# A nanobody against an HTH HARE-type domain

The nanobody covers a largely helical surface of an HTH HARE-type domain-containing protein from the Parcubacteria group. The target's Trp49, Tyr53 and Leu54 offer aromatic and greasy side chains, with Thr47 and Arg58 toward either end and Lys70 on a neighbouring loop.

Target sequence: MTKKLSFSDAAYEILRQTNEALSSVELVDIALLKGLIETKGKTPEATMWSVLYLEGQRNGTKSRFILIGKDKWALSEWGKETIQVEIEKYNKDTQEIQLKI

Starting nanobody: QVQLVESGGGLVQAGGSLRLSCTASGYTFPFRLMAWYRQAPGKERELVAAIALAGPTYYADSVKGRFTISRDNTKNTVSLQMDSLKPEDTAVYYCNAVDLDDDEPEPLNFWGQGTQVTVSS

Computed backbone of the complex, before any changes:
């Protein structure tokens, strides 16, 4: 009688509650800790990435998810202003990593 | 200089079958995602089927039960077996491959030139 969420629905719930962009690794970790998903594969973070990417490709501008850079996920429902803040955070983080190297 | 080369398109009668194949050259690792898209005249390009390295497959509702996607990672090849073909399957079919590279800020995204599939009634 217990039923887990799909990877995409779990990602939606997590992002809706956290209101910040998260990577596929972070989404899987939170989803597992909260008991929202089961995993049968060895690389659930790669599964999460692919599921969210394909939802975007299928749904275009109607997709619930927006990819920032290569691995940060946002909700389209947050609106343009909030998403731009997350893009700027991603750009600053990428710049800081490059400077430390 | 990654190149995706499609083959297997052509003319077939309704109810027939075709097998599309796409092989990548110039890339040594399996792609995270490989897919087939199609575009009919006057319509937008649409995702037909996809197969991820990490397991999941996707099929458009219009092709479920008739089309089967598969991949051979040692050859970087993706195939689409198309059975029970209908005139509405007529389109140019495009191979697509996507991967993530630690050195790039965006996903790598590659497209083939397309192969024509024509299904006559």
């Amino acid at each position: 009688m217990t039923k887990k969420l799909s990877f995409s629905d779990a990602a939606y719930e997590i992002l809706r509650q956290t209101n910040e962009a998260l990577s596929s690794v972070e989404l899987v970790d939170i989803a597992l800790l909260k008991g929202l998903i089961e995993t049968k594969g060895k690389t659930p973070e790669a599964t999460m990435w692919s599921v969210l990417y394909l939802e975007g490709q299928r749904n275009g501008t109607k997709s619930r998810f927006i990819l920032i850079g290569k691995d940060k996920w946002a909700l389209s429902e947050w609106g343009k202003e909030t998403i731009q803040v997350e893009i700027e955070k991603y750009n600053k983080d990428t710049q800081e990593i490059q400077l430390k190297i | 200089q990654v190149q995706l080369v499609e083959s297997g398109g052509g003319l077939v009668q309704a109810g027939g079958s075709l097998r599309l194949s796409c092989t990548a050259s110039g890339y040594t690792f399996p792609f995270r995602l490989m897919a087939w898209y199609r575009q009919a005249p006057g319509k937008e390009r649409e995702l037909v089927a996809a197969i991820a390295l990490a397991g999941p497959t996707y099929y458009a509702d219009s092709v479920k039960g008739r089309f089967t996607i598969s991949r051979d990672n040692t050859k970087n090849t993706v195939s689409l077996q198309m059975d029970s073909l209908k005139p509405e399957d007529t389109a140019v079919y495009y191979c697509n491959a996507v991967d993530l590279d630690d050195d790039e800020p965006e996903p790598l995204n590659f497209w083939g030139q397309g192969t024509q599939v024509t299904v006559s009634s």

Residues are numbered sequentially along each chain, without an antibody numbering scheme. Every effect described rests on a computed assessment of a predicted structure, so neither structures nor outcomes are measured. Each design is made from, and compared with, the best so far, called the parent.

## CDR1 and CDR2 along the helical face

The binder's Leu33 in CDR1 rests on target Tyr53 and Leu54, and its Ala54 in CDR2 on target Ala46. Do L33I and A54D favour binding or disfavour it? They favour it, by prediction, and this design becomes the parent. Ile33 additionally reaches target Trp49 and Ser50, while Asp54 hydrogen-bonds to target Thr47, backbone included. Either the wider packing or the new polar anchor could be responsible.

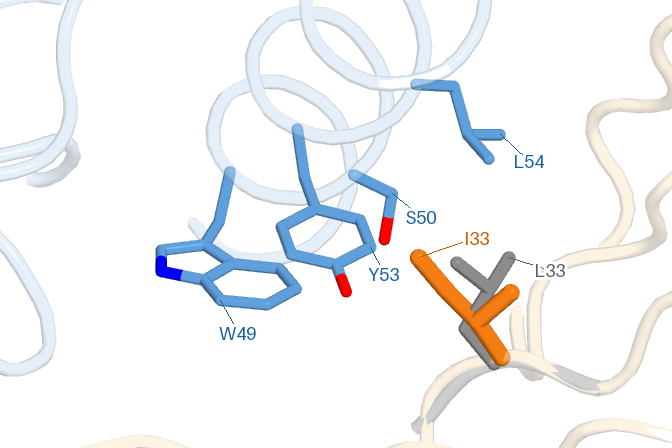
L33I, with the old side chain gray, the new one orange, and target Trp49, Ser50, Tyr53 and Leu54 blue. Only one of the repeated predictions is pictured each time, with dashes for its possible hydrogen bonds; the description keeps to bonds found in a majority of the models.

Would D54N, altering that Thr47 anchor, and N109E, at a CDR3 residue grazing target Tyr53, help or hurt the interaction? Hurt, as modelled. Asn54 hydrogen-bonds to target Thr43 and Thr47, and Glu109 remains marginal. A neutral amide may be a poorer acceptor here than a carboxylate, though neither change is isolated.

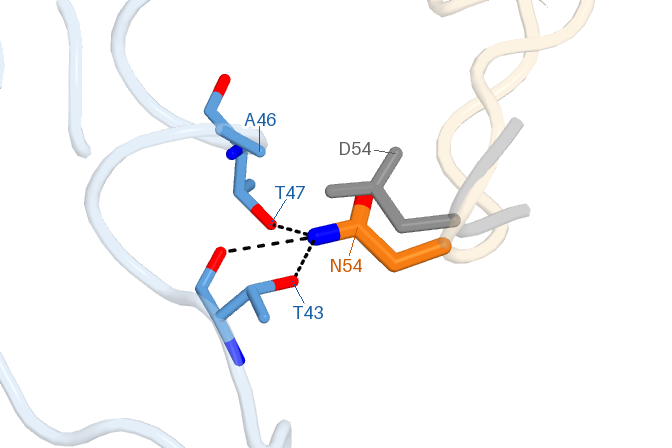
D54N beside target Thr43, Ala46 and Thr47.

The binder's Pro56 brushes target Thr47, and the backbone of its Asp102 bonds to target Lys70. Do P56R and D102S enhance binding? No, predicted binding falls sharply. Arg56 lies against target Val51, Ser102 keeps the backbone bond, and binder Tyr58 and Asp61 gain polar contacts with target Arg58. These contacts leave the loss unexplained.

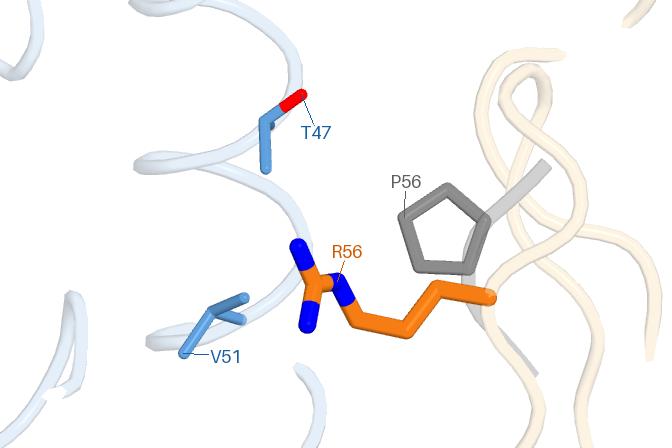
P56R with target Thr47 and Val51.

The binder's Arg32 leans on target Trp49, and its Tyr58 on target Arg58. Where does a design with R32T and Y58D land relative to the parent? About on par in the prediction, so the parent stays. Thr32 still meets Trp49, while target Arg58 gains a salt bridge to Asp58 and a hydrogen bond to the backbone of binder Leu47. A gain and a loss may be cancelling.

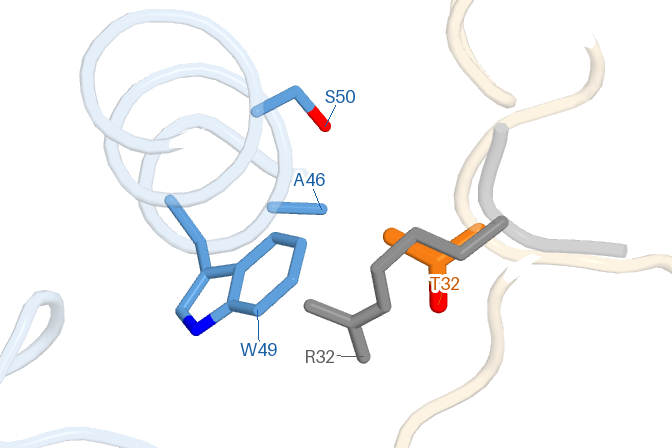
R32T with target Ala46, Trp49 and Ser50.

Do D54N and P56A, at the binder residues that respectively bond to and brush target Thr47, favour binding or disfavour it? The prediction disfavours them. Asn54 keeps a hydrogen bond to Thr47 but loses its backbone, and Ala56 has no lasting contact. Two setbacks sharing D54N suggest that the carboxylate matters.

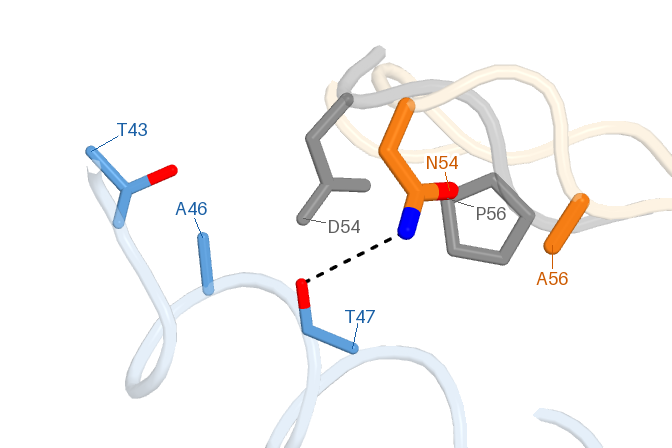
D54N and P56A near target Thr43, Ala46 and Thr47.

## CDR3 and the target's Lys70 loop

The binder's Tyr58 lies against target Arg58, while Pro105 in CDR3 skims target Gly69, Lys70 and Tyr90. Would Y58R and P105N help or hurt? They are predicted to hurt badly. The new arginine meets target Leu54 and Glu55, and Asn105 bonds backbone to backbone with Lys70. Target Arg58 gains bonds to binder Tyr59 and Asp61 but also sits near binder Lys64. Crowded positive charge or lost proline stiffness could be the cost.

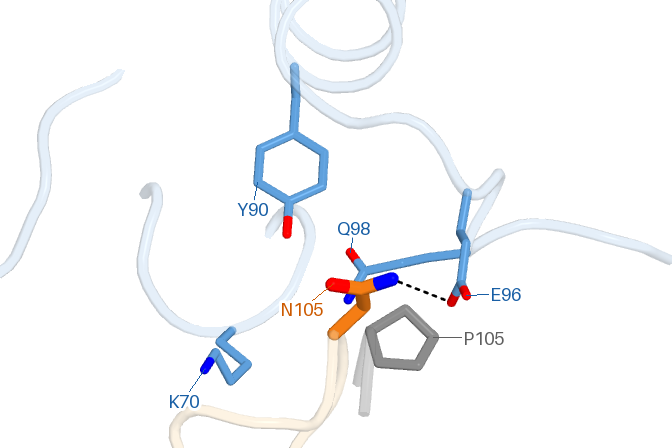
P105N with target Lys70, Tyr90, Glu96 and Gln98.

The binder's Asp101 bonds through its backbone to target Lys70, and its Pro107 nestles against target Trp49, Leu67 and Lys70. Do D101Q and P107H enhance binding? No, predicted binding is essentially unaltered, and neither is kept. Gln101 preserves the bond, which needs no particular side chain. His107 lies against target Trp49 and Tyr53, perhaps trading one packing arrangement for an equivalent one.

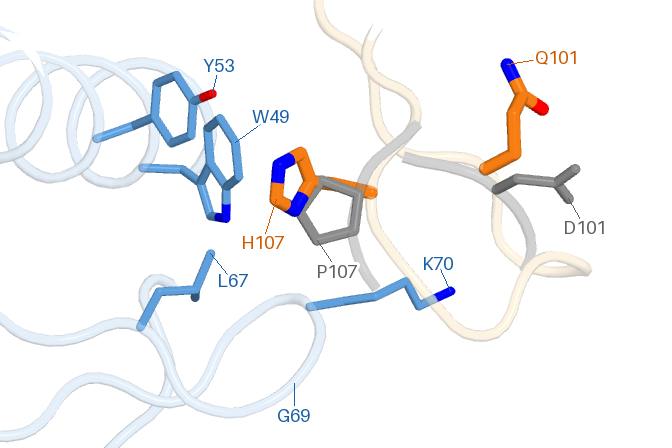
P107H and D101Q with target Trp49, Tyr53, Leu67, Gly69 and Lys70.

Where does a design land with P107L at that same proline and V98R, replacing a CDR3 valine that touches target Tyr53? Far below the parent, by prediction. No reliable binding arrangement emerges, so new contacts cannot be read. Forcing a long, charged side chain against the aromatic patch is a plausible cause, but the leucine may contribute.

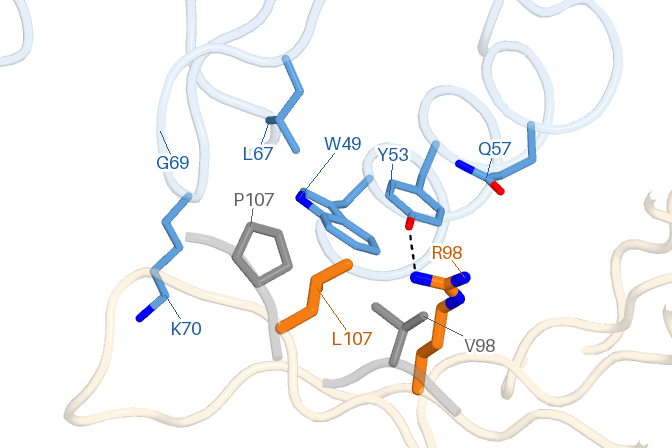
P107L and V98R with target Trp49, Tyr53, Gln57 and Lys70.

## CDR2 and its partners Thr47 and Arg58

Do D54K and Y58A, replacing the binder's partners for target Thr47 and Arg58 respectively, favour binding or disfavour it? They disfavour it, as computed. Lys54 only grazes target Thr43, and Ala58 touches target Leu54, which binder Ala50 now leaves. Lysine's side chain cannot accept hydrogen bonds as aspartate's does, which probably contributes.

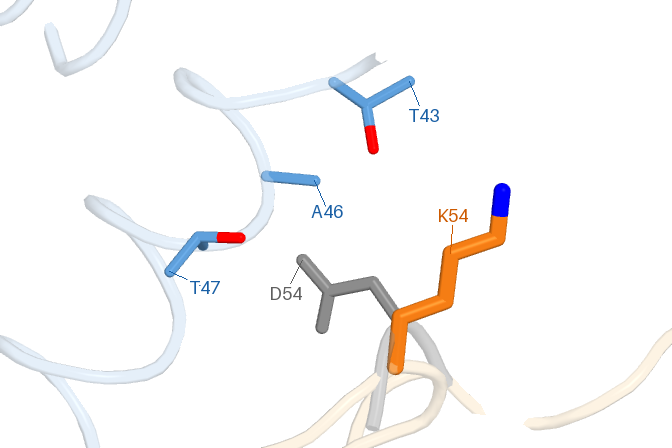
D54K near target Thr43, Ala46 and Thr47.

Would D54G, removing the side chain bonded to target Thr47, and P107A, trimming the ring against target Trp49, Leu67 and Lys70, help or hurt? Hurt, the prediction says. Gly54 holds no stable contact and Ala107 retains only Trp49. A new hydrogen bond from binder Asn109 to target Tyr53 apparently cannot make up the difference.

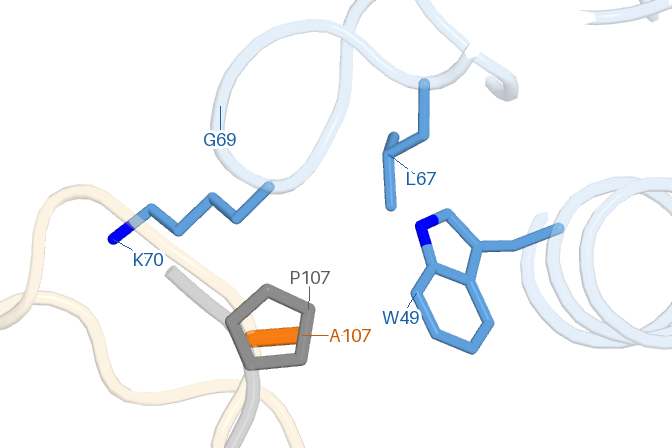
P107A with target Trp49, Leu67, Gly69 and Lys70.

The binder's Ile33 spans target Trp49, Ser50, Tyr53 and Leu54, and its Tyr58 still rests on target Arg58. Do I33L and Y58D enhance binding? Yes, predicted binding improves, making this the new parent. Leu33 touches only Tyr53 and Leu54, while target Arg58 again engages Asp58 and the backbone of binder Leu47. Binder Asp54 shifts from target Thr47 to the backbone of Lys42 and Thr43. Charge pairing is a likely benefit, although Y58D brought no net gain alongside R32T.

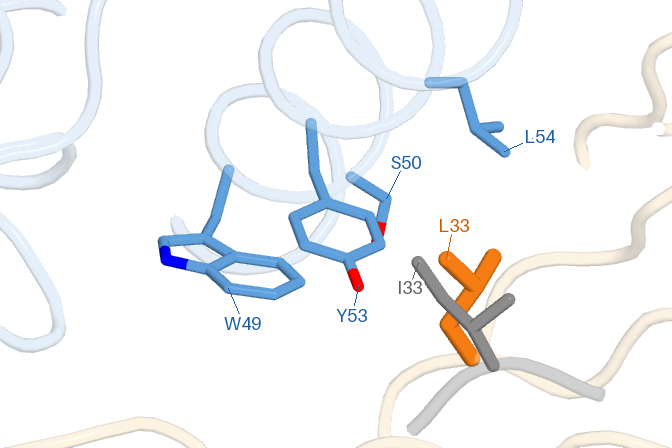
I33L with target Trp49, Ser50, Tyr53 and Leu54.

## The patch around target Trp49

The binder's Arg32 contacts target Ala46 and Trp49, and its Val98 contacts target Trp49 and Tyr53. Where does a design with R32I and V98I land? Above the parent in predicted binding, and it takes over that role. Both isoleucines keep those partners, and Ile32 adds a backbone hydrogen bond to target Ser50. Binder Leu33 gains Ser50 too, and binder Leu53 settles on target Thr43 and Ala46, though CDR3 loses its Asp102 bond and its touch on target Leu67. Branched hydrocarbons probably fit this nonpolar patch more snugly.

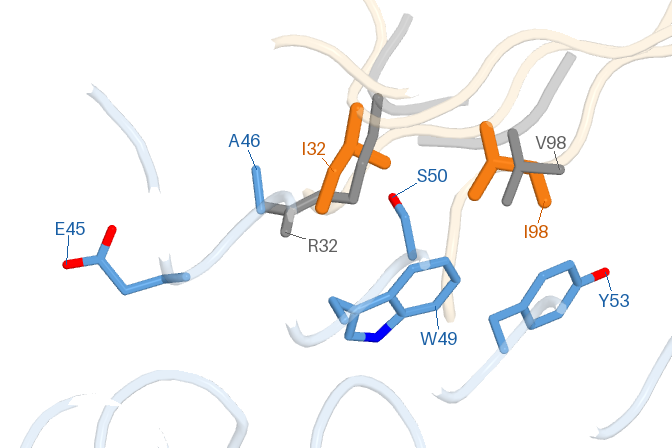
R32I and V98I with target Ala46, Trp49, Ser50 and Tyr53.

That Ile32 covers target Ala46 and Trp49, while binder Leu100 lies against target Trp49 and Lys70. Do I32E and L100D favour binding or disfavour it? They strongly disfavour it in the prediction. The nanobody docks differently, with both acids salt-bridging target Arg58 and Glu32 touching target Leu54. The new bridges seem a poor exchange for greasy cover over Trp49.

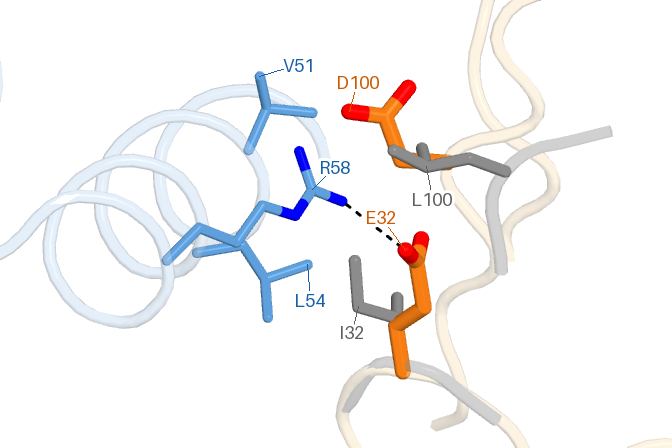
I32E and L100D with target Val51, Leu54 and Arg58, the old binder laid onto the new pose.

## CDR2 and CDR3 around the central patch

The binder's Ala50 sits against target Leu54, and its Pro56 lightly touches target Thr47. Would A50D and P56T help or hurt? The computed result is that they hurt greatly. Asp50 stays against Leu54 and salt-bridges target Arg58, while Thr56 loses contact. Binder Leu47 loses its bond to Arg58, and binder Asp54 leaves the backbone of target Lys42 and Thr43 for Thr47. A carboxylate pressed against leucine may be disturbing the fit.

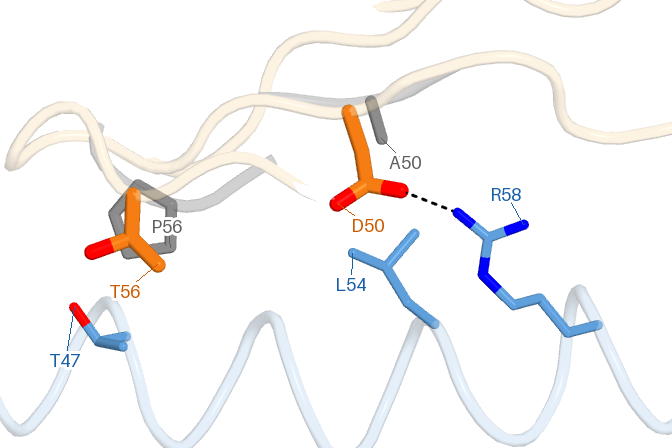
A50D and P56T with target Thr47, Leu54 and Arg58.

Do A50V, at the same alanine facing target Leu54, and E106L, at a CDR3 residue resting on target Gly69, enhance binding? No, they greatly reduce predicted binding. Both keep their partners, but binder Leu47 again loses its bond to target Arg58. Since both replacements for Ala50 are larger, space may be tight there, though E106L could share the blame.

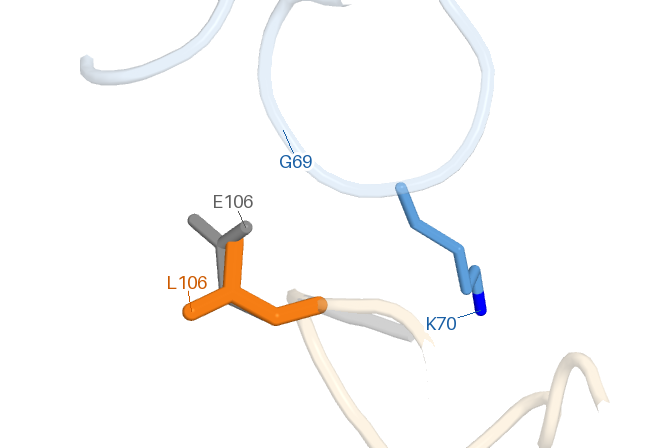
E106L with target Gly69 and Lys70.

Where does a design land with P56A, at the light contact with target Thr47, and D101I, at a backbone bond to target Lys70? On par, as predicted, so the parent stands. Both contacts persist, while binder Asp54 swaps its bonds to target Lys42 and Thr43 for Thr47. Position 101 again appears to work through its backbone, and the tolerance of P56A points toward D54N in their earlier pairing.

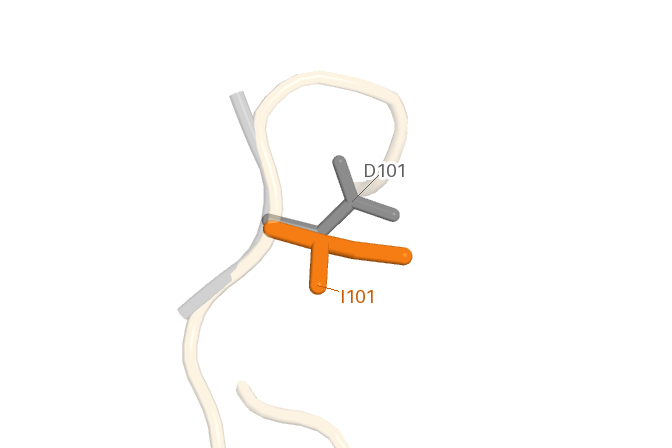
D101I, with no target residue close enough to be drawn.

The binder's Leu53 covers target Thr43 and Ala46, while its Asp54 touches target Gly41 and bonds to Lys42 and Thr43. Do L53P and D54S favour binding or disfavour it? They disfavour it heavily, as modelled. Pro53 loses contact, and Ser54 merely skims target Thr43 and Thr47. Binder Leu33 also leaves target Ser50, and binder Leu47 loses its bond to target Arg58, suggesting that the loosening spreads beyond CDR2.

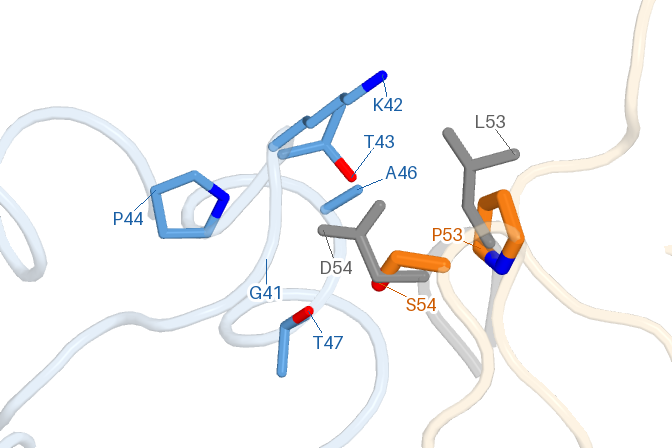
D54S and L53P with target Gly41, Lys42, Thr43, Ala46 and Thr47.

## The whole interface

The best design carries R32I, A54D, Y58D and V98I. Its interface is confidently modelled, and its predicted binding is far better than the starting nanobody's.

Final nanobody: QVQLVESGGGLVQAGGSLRLSCTASGYTFPFILMAWYRQAPGKERELVAAIALDGPTDYADSVKGRFTISRDNTKNTVSLQMDSLKPEDTAVYYCNAIDLDDDEPEPLNFWGQGTQVTVSS

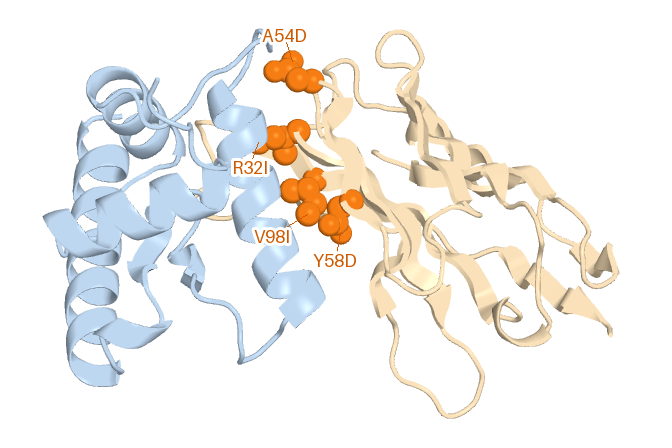
The final complex, with the target pale blue, the binder pale orange and the side chains that differ from the start as orange spheres.

The predictions favour a nonpolar centre with polar anchors at its ends. Binder Ile32, Leu33, Ile98 and Leu100 cover target Trp49, Tyr53 and Leu54, with Leu53 on target Thr43 and Ala46 and a small Ala50 against target Leu54. Aspartate is preferred at binder position 54, accepting hydrogen bonds around target Thr43 or Thr47, and at 58, pairing with target Arg58. Framework Tyr37 and Leu47 bond to target Gln57 and Arg58. CDR3 holds target Lys70 largely through its backbone, leaving latitude in the side chain at 101.

Because the changes come in pairs, individual blame remains uncertain. Still, the predictions argue against charge at binder positions 98 and 100, acid at 32, larger residues at 50, arginine at 56 or 58, and giving up Asp54. An extra salt bridge does not appear to repay disrupted central packing.